The target is a bacterial cytotoxin, or possibly one domain of it. The site in question combines a stretch of strand and loop near its N-terminus with neighboring helical surface, where nonpolar side chains lie among charged ones, especially arginines. The binder is a helical minibinder of 78 residues.

Target sequence: MAVYRPDIPPHVAQLIRHFPPELKRSVKQAVRSLSSNPFSGEPLLRELAGLWKYKVRRFRLIYEVDRKARLIRIFAIGHRREVYEELADRLRDARRRE

Starting binder sequence: ENELKRMRKEILAYLKKNAPKYYKIAKKILKKSSGEDIKEAYSLAQLELEAGSNDGVLLFRQILWFFGDDEDYEEYEQ

Structure prediction before any mutation:
């Protein structure tokens, strides 16, 4: 029973499309679970504050929760250490443009 | 059954109105989808209506992502 609308942006969807079938199924189930309870993940801290993480095997699904729109935006997915470095770089780039 | 047929019909009517570009692809996906998948797609459509949203493209991307195959993606990406 979904309560939040999942938004899987095309670039994330394209990345997941090429996953092995078992992993792809696990990611889809994770998104379903988050749509029912988006706060079952763990909030990220510091420079990644405002984002959440959810474990999927050895990977991390990074997302944000828009409570007003009742929407979950899938921000990134990747191996746990690598995904944090990529996100930190993207956020630093975004802050420079402010 | 008749309930699943109704659900599919309502989903497609929403998409025809709010994302007509993707109506034909969505119809193909939902035609080959299981009853469980139709119910899930229907609940996603209801969430869009409850949000007061006319974002048919978001609903279509959800349907494609959850239930589409490689042929459906190739058609979408054209």

Every structure and outcome here reflects how a computer model sees the interface, and none comes from an experiment. Each mutant is made from the baseline, the best design so far, and compared with it. At first the baseline is the starting binder, which meets the target through its helices 3, 4 and 5.

What happens when binder helix 5 receives D70Y and Y73F together? The mutant is expected to be a much weaker binder, and the baseline stays. Binder D70 forms a salt bridge with target R17, whereas the new tyrosine only rests against that arginine. At binder position 73, phenylalanine lies against R17 as tyrosine did, though without a hydroxyl. Binder F66 also gains contact with target V31. Losing a charge partner for R17 is a plausible cost, but the paired substitutions leave the blame unassigned.

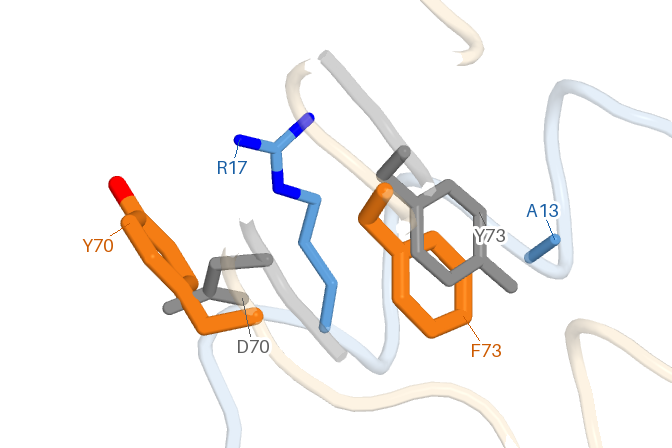
Binder substitutions D70Y and Y73F near target A13 and R17, with old side chains in gray, new ones in orange and target residues in blue. In every panel, a dashed line is a polar contact in that particular model; the discussion ignores those that don't recur across predictions.

How does the binder fare with E40D in helix 3 and Y73W in helix 5? Predicted binding is far weaker, so neither is kept. Binder E40 both lies along target R32 and forms a salt bridge with it. Aspartate, one methylene shorter, keeps the bridge but loses the snug side-chain contact. The larger tryptophan at 73 extends from target R17 to A13 and Q14, and binder F66 again reaches target V31. Either the shortened acid or the bulkier ring could be responsible, but touching more target residues clearly does not guarantee a better design.

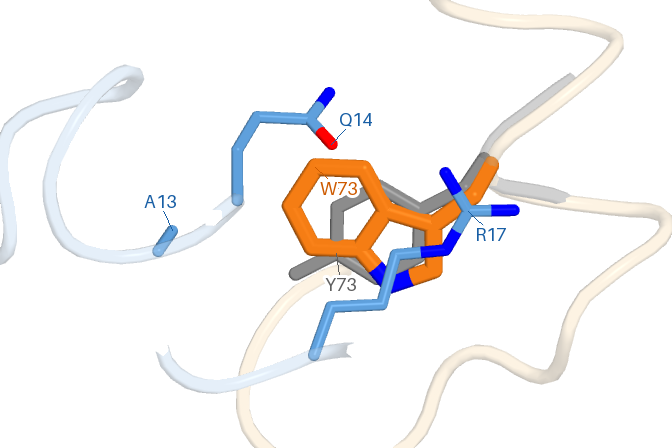
Binder substitution Y73W with target A13, Q14 and R17.

What does E40G do on its own? It is expected to make a much weaker binder and is set aside. Glycine has no side chain to offer target R32, so both the salt bridge and the close fit disappear. Farther away, binder L47 loses target A2 and binder F66 loses target P6. The glutamate probably helps seat this part of the binder, although glycine's tendency to loosen helices may add to the damage.

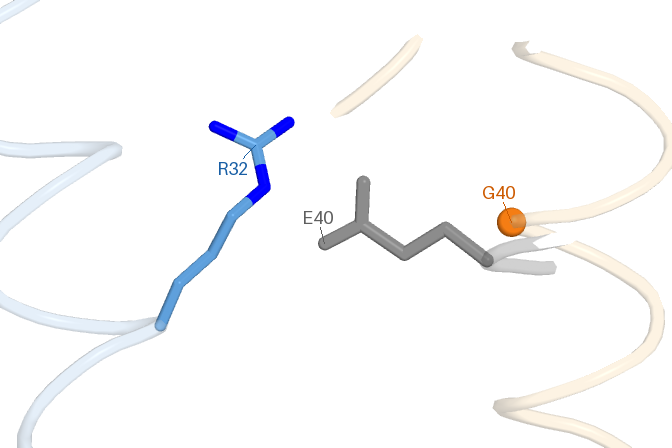
Binder substitution E40G with target R32.

What follows from R61V in binder helix 4? A far weaker binder is expected, and the baseline holds. Binder R61 forms a salt bridge with target D7, hydrogen bonds to the backbone of I8 and leans against P10. With valine there, the model cannot place the binder with any certainty, so no new contacts can be described. A short, branched hydrocarbon has neither the reach nor the polar groups of arginine, which likely explains the loss.

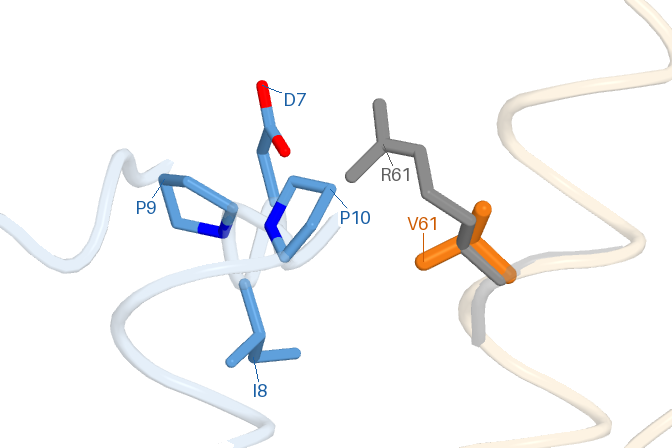
Binder substitution R61V, overlaid on the baseline's pose, with target D7, I8, P9 and P10.

How does E40S compare with the baseline? This mutant is also expected to bind much more weakly and is dropped. Serine only grazes target R32, where the binder's glutamate paired with it and lay alongside it. Binder F66 gains target V31, without rescuing the design. Because serine fails much as glycine does, backbone flexibility is unlikely to be the whole explanation. Position 40 seems to need length and negative charge to engage R32.

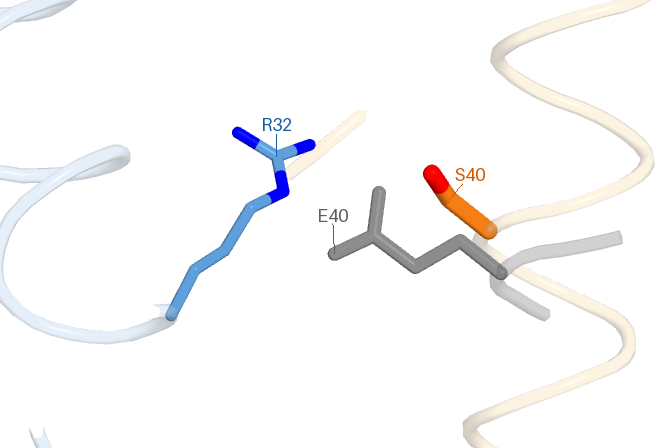
Binder substitution E40S with target R32.

What is the effect of the charge reversal R61E? The expected result is a weaker binder, so arginine stays. Glutamate makes no lasting contact with the target, giving up the links to D7, I8 and P10. It shares D7's negative charge and cannot donate a hydrogen bond to a backbone carbonyl. Yet the decline is smaller than with neutral valine, a difference the contacts do not explain. The common cause is probably the loss of arginine's interactions, more than charge repulsion.

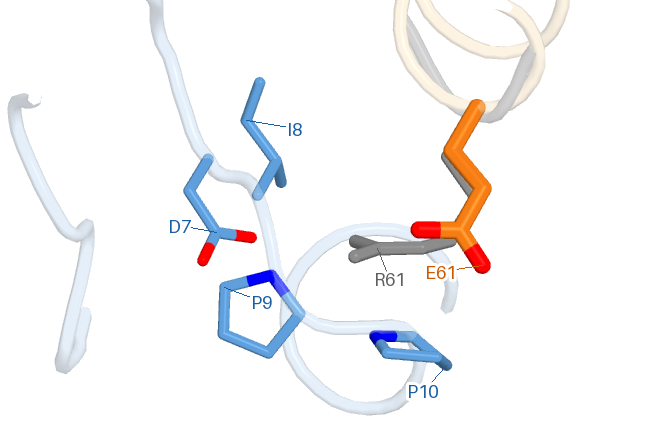
Binder substitution R61E with target D7, I8, P9 and P10.

What about W65F in binder helix 4? This mutant is expected to be a stronger binder and becomes the baseline. Binder W65 sits against target I8, A13, I16, V27, K28 and V31, a largely nonpolar patch, and makes a backbone hydrogen bond to K28. Phenylalanine keeps all of this except V27. Meanwhile binder F66 gains target V31, and binder L47 loses target A2. The smaller ring may fit the patch more comfortably while still covering its hydrophobic surface. The F66 contact is not a sufficient explanation, since it also appears in rejected mutants.

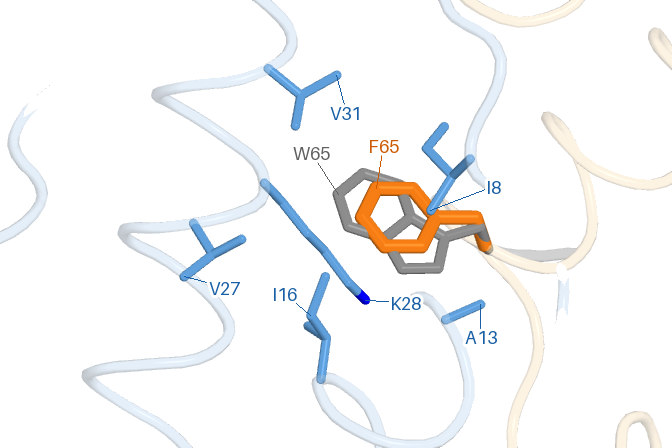
Binder substitution W65F with target I8, A13, I16, V27, K28 and V31.

What comes of combining E48Q in helix 3 with D70W in helix 5? Expected binding is about the same, and the baseline keeps only W65F. Binder E48 lies against target R5 and forms a salt bridge with it, while glutamine offers a hydrogen bond instead. Tryptophan at 70 trades the salt bridge to target R17 for contact with its side chain. Binder L47 regains target A2, while binder L44 and A51 lose target P6 and R5, respectively. Neither salt bridge appears indispensable here, although a gain at one position could be masking a loss at the other.

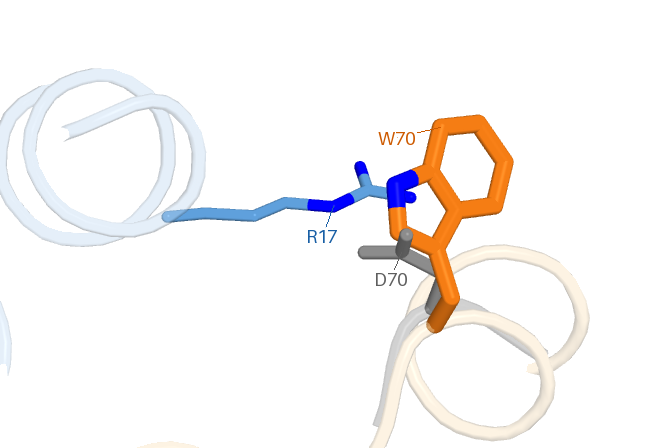
Binder substitution D70W with target R17.

What if E48Q is paired with S33A, in a binder loop? A stronger binder is expected, and both substitutions join W65F in the baseline. Binder Q48 again hydrogen bonds to target R5 in place of the salt bridge, and the L44 contact with P6 and the A51 contact with R5 again disappear. Neither serine nor alanine at 33 holds a steady contact with the target. A neutral amide may suit R5 well, or alanine may subtly influence the binder's own shape. Neither substitution is tested alone, so the credit belongs to the pair.

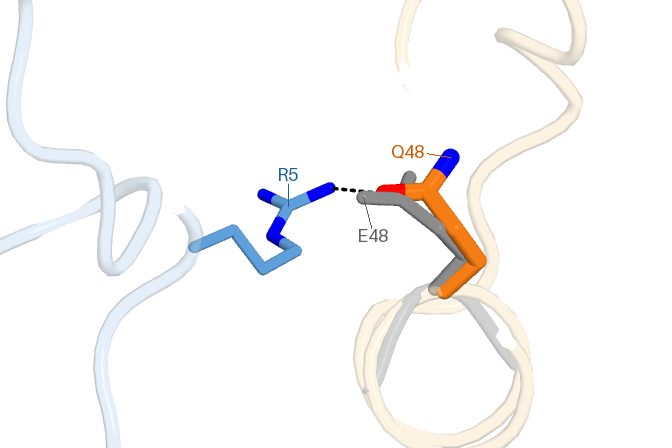
Binder substitution E48Q with target R5.

How do L15I in helix 1 and V57E in helix 4 affect the design? The mutant is expected to be a comparable binder, and neither is adopted. Neither position engages the target before or after, which may be why both a reshaped hydrocarbon and an added charge are tolerated. Binder R61 recovers its hydrogen bond to the backbone of target I8, which the current baseline lacks, but this brings no clear benefit.

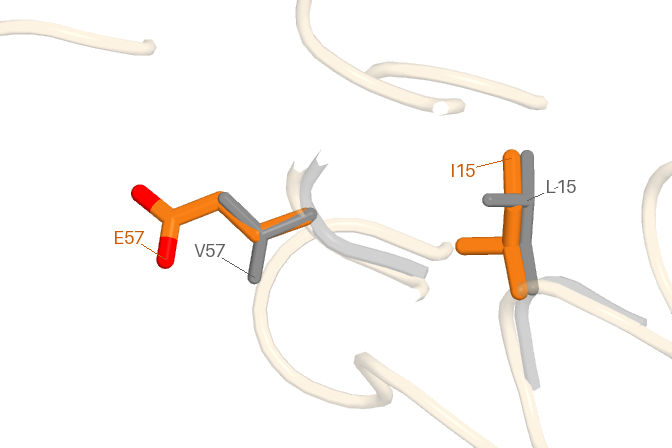
Binder substitutions L15I and V57E, with no target residue near enough to be drawn.

What results from Q62E and F65D, both in helix 4? The mutant is expected to be a far weaker binder, and the baseline stands. Binder Q62 rests on target P6 and hydrogen bonds to its backbone, while F65 covers the patch around target I8, I16 and V31. With both replaced, the model finds no reliable arrangement for the complex. Aspartate would put a charge against nonpolar surface, and glutamate lacks glutamine's hydrogen bond donor and would sit near target D7. Either could be harmful, and this mutant cannot separate them.

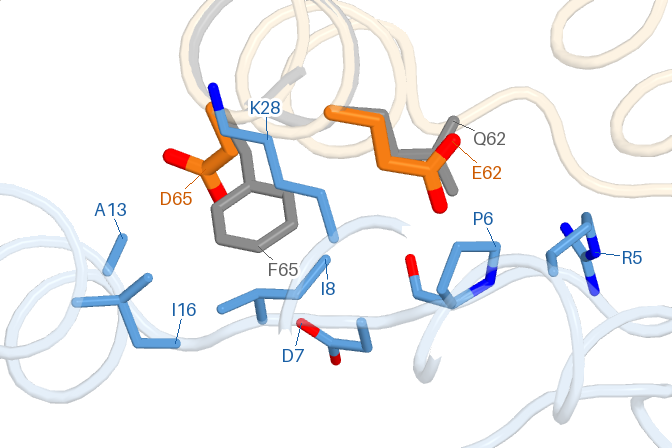
Binder substitutions Q62E and F65D, overlaid on the baseline's pose, with target R5, P6, D7, I8, A13, I16 and K28.

What does E74V do in helix 5? Predicted binding hardly moves, so the baseline is retained. Binder E74 only brushes target R17, and valine does the same. Since binder D70 and E77 already pair with that arginine, a further acid on the fringe probably contributes little.

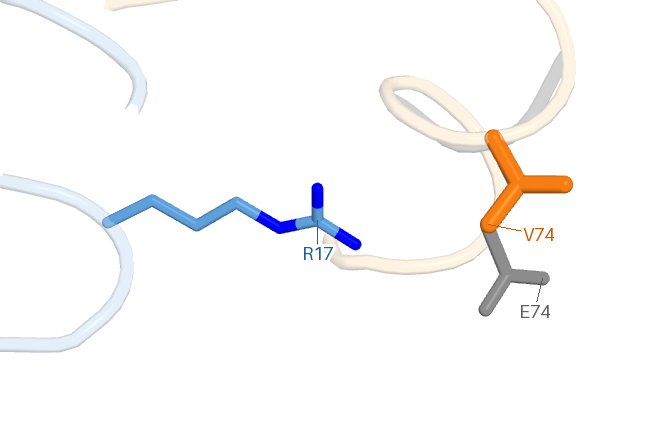
Binder substitution E74V with target R17.

How does the design respond to K5E in helix 1? It is expected to be neither a stronger nor a weaker binder, and the substitution is not kept. Neither lysine nor glutamate at this binder position makes a persistent target contact. Although the site is rich in arginine, extra negative charge seems to bring nothing without a partner in reach.

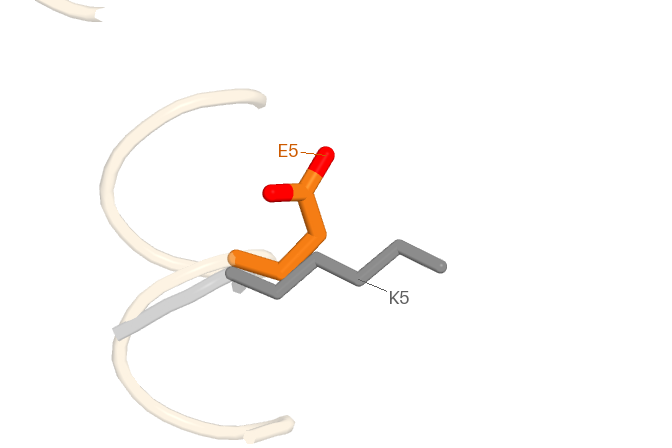
Binder substitution K5E, with no target residue near enough to be drawn.

What happens with D37E in helix 3? An equivalent binder is expected, leaving the baseline in place. The substitution lengthens the binder's side chain and preserves its charge, but neither acid settles against the target. Position 37 is about a helical turn from E40, yet apparently lies outside the working interface.

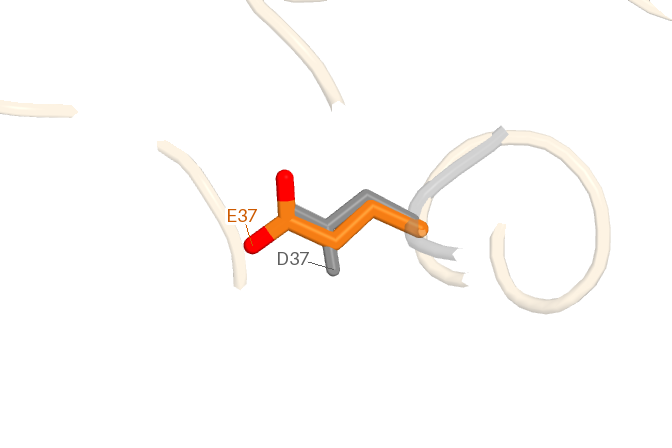
Binder substitution D37E, with no target residue near enough to be drawn.

What is the outcome of F67D in helix 4? Expected binding becomes much weaker, and the substitution is discarded. Binder F67 has only a glancing contact with target R32, and with aspartate the model no longer settles on a trustworthy complex. So slight a contact does not explain so large a loss. The ring may support the binder's own core and hold F65 and F66 in position, a job that a small charged residue would do poorly.

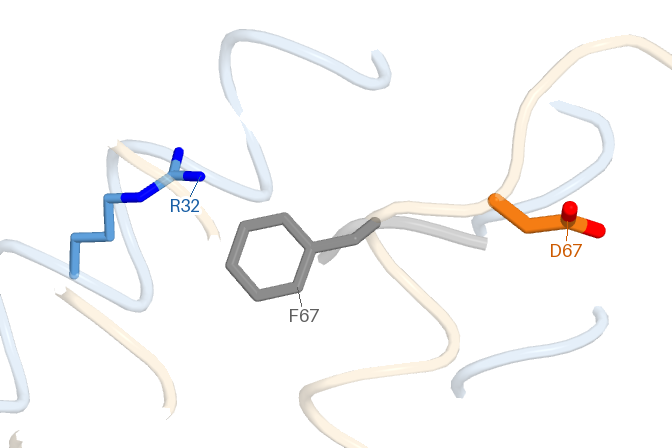
Binder substitution F67D, overlaid on the baseline's pose, with target R32.

What does L15I do by itself? The mutant is expected to bind about as well as the baseline, which stays. Neither leucine nor isoleucine at this helix 1 position has a steady target contact. Binder R61 loses its salt bridge to target D7 in this model, without an evident penalty. That suggests the value of R61 does not rest on this bridge alone.

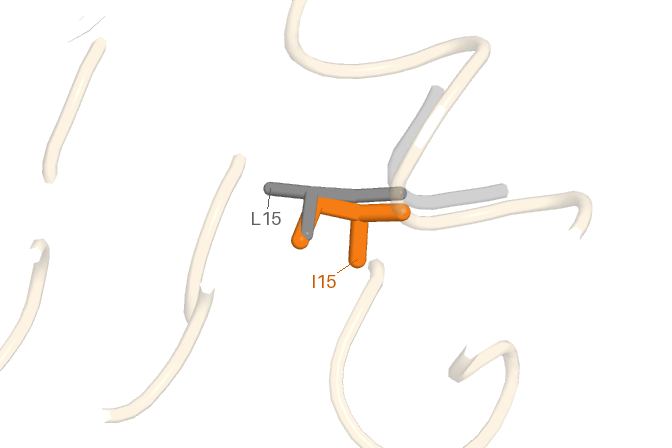
Binder substitution L15I, with no target residue near enough to be drawn.

The best design overall carries S33A, E48Q and W65F. It is expected to be a much stronger binder than the starting design, and its interface is modelled with confidence.

Final binder sequence: ENELKRMRKEILAYLKKNAPKYYKIAKKILKKASGEDIKEAYSLAQLQLEAGSNDGVLLFRQILFFFGDDEDYEEYEQ

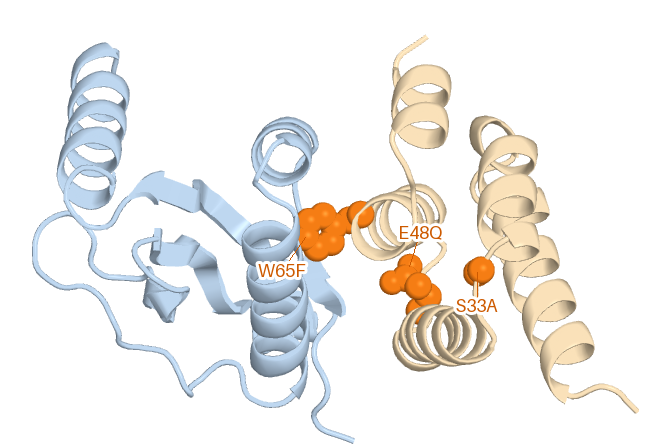
The whole final complex, with the target in pale blue, the binder in pale orange and side chains that differ from the start as orange spheres.

For this target, the predictions favor an aromatic center flanked by well-placed polar side chains. At binder position 65 they prefer phenylalanine to tryptophan against target I8, A13, I16, K28 and V31, with binder F66 alongside covering P6, K28, V31 and R32. They favor glutamate at binder 40 for target R32, and arginine at binder 61 near target D7 and P10. In the best model, binder Q62 hydrogen bonds to the backbone of target P6, L58 rests against D7, and L47 against V3 and R5. Glutamine at binder 48 suits target R5, though its benefit is seen only together with S33A. Target R17 is met by the acids at binder 70 and 77 and the ring of Y73, whose separate contributions remain unresolved.

The predictions argue against small residues at binder 40, valine or glutamate at 61, acids at 62 and 65 together, and aspartate in place of F67, even though that ring hardly meets the target. They also disfavor the pairs D70Y with Y73F and E40D with Y73W. The substitutions tried at binder 5, 15, 37, 57 and 74 are tolerated but offer no predicted gain in binding.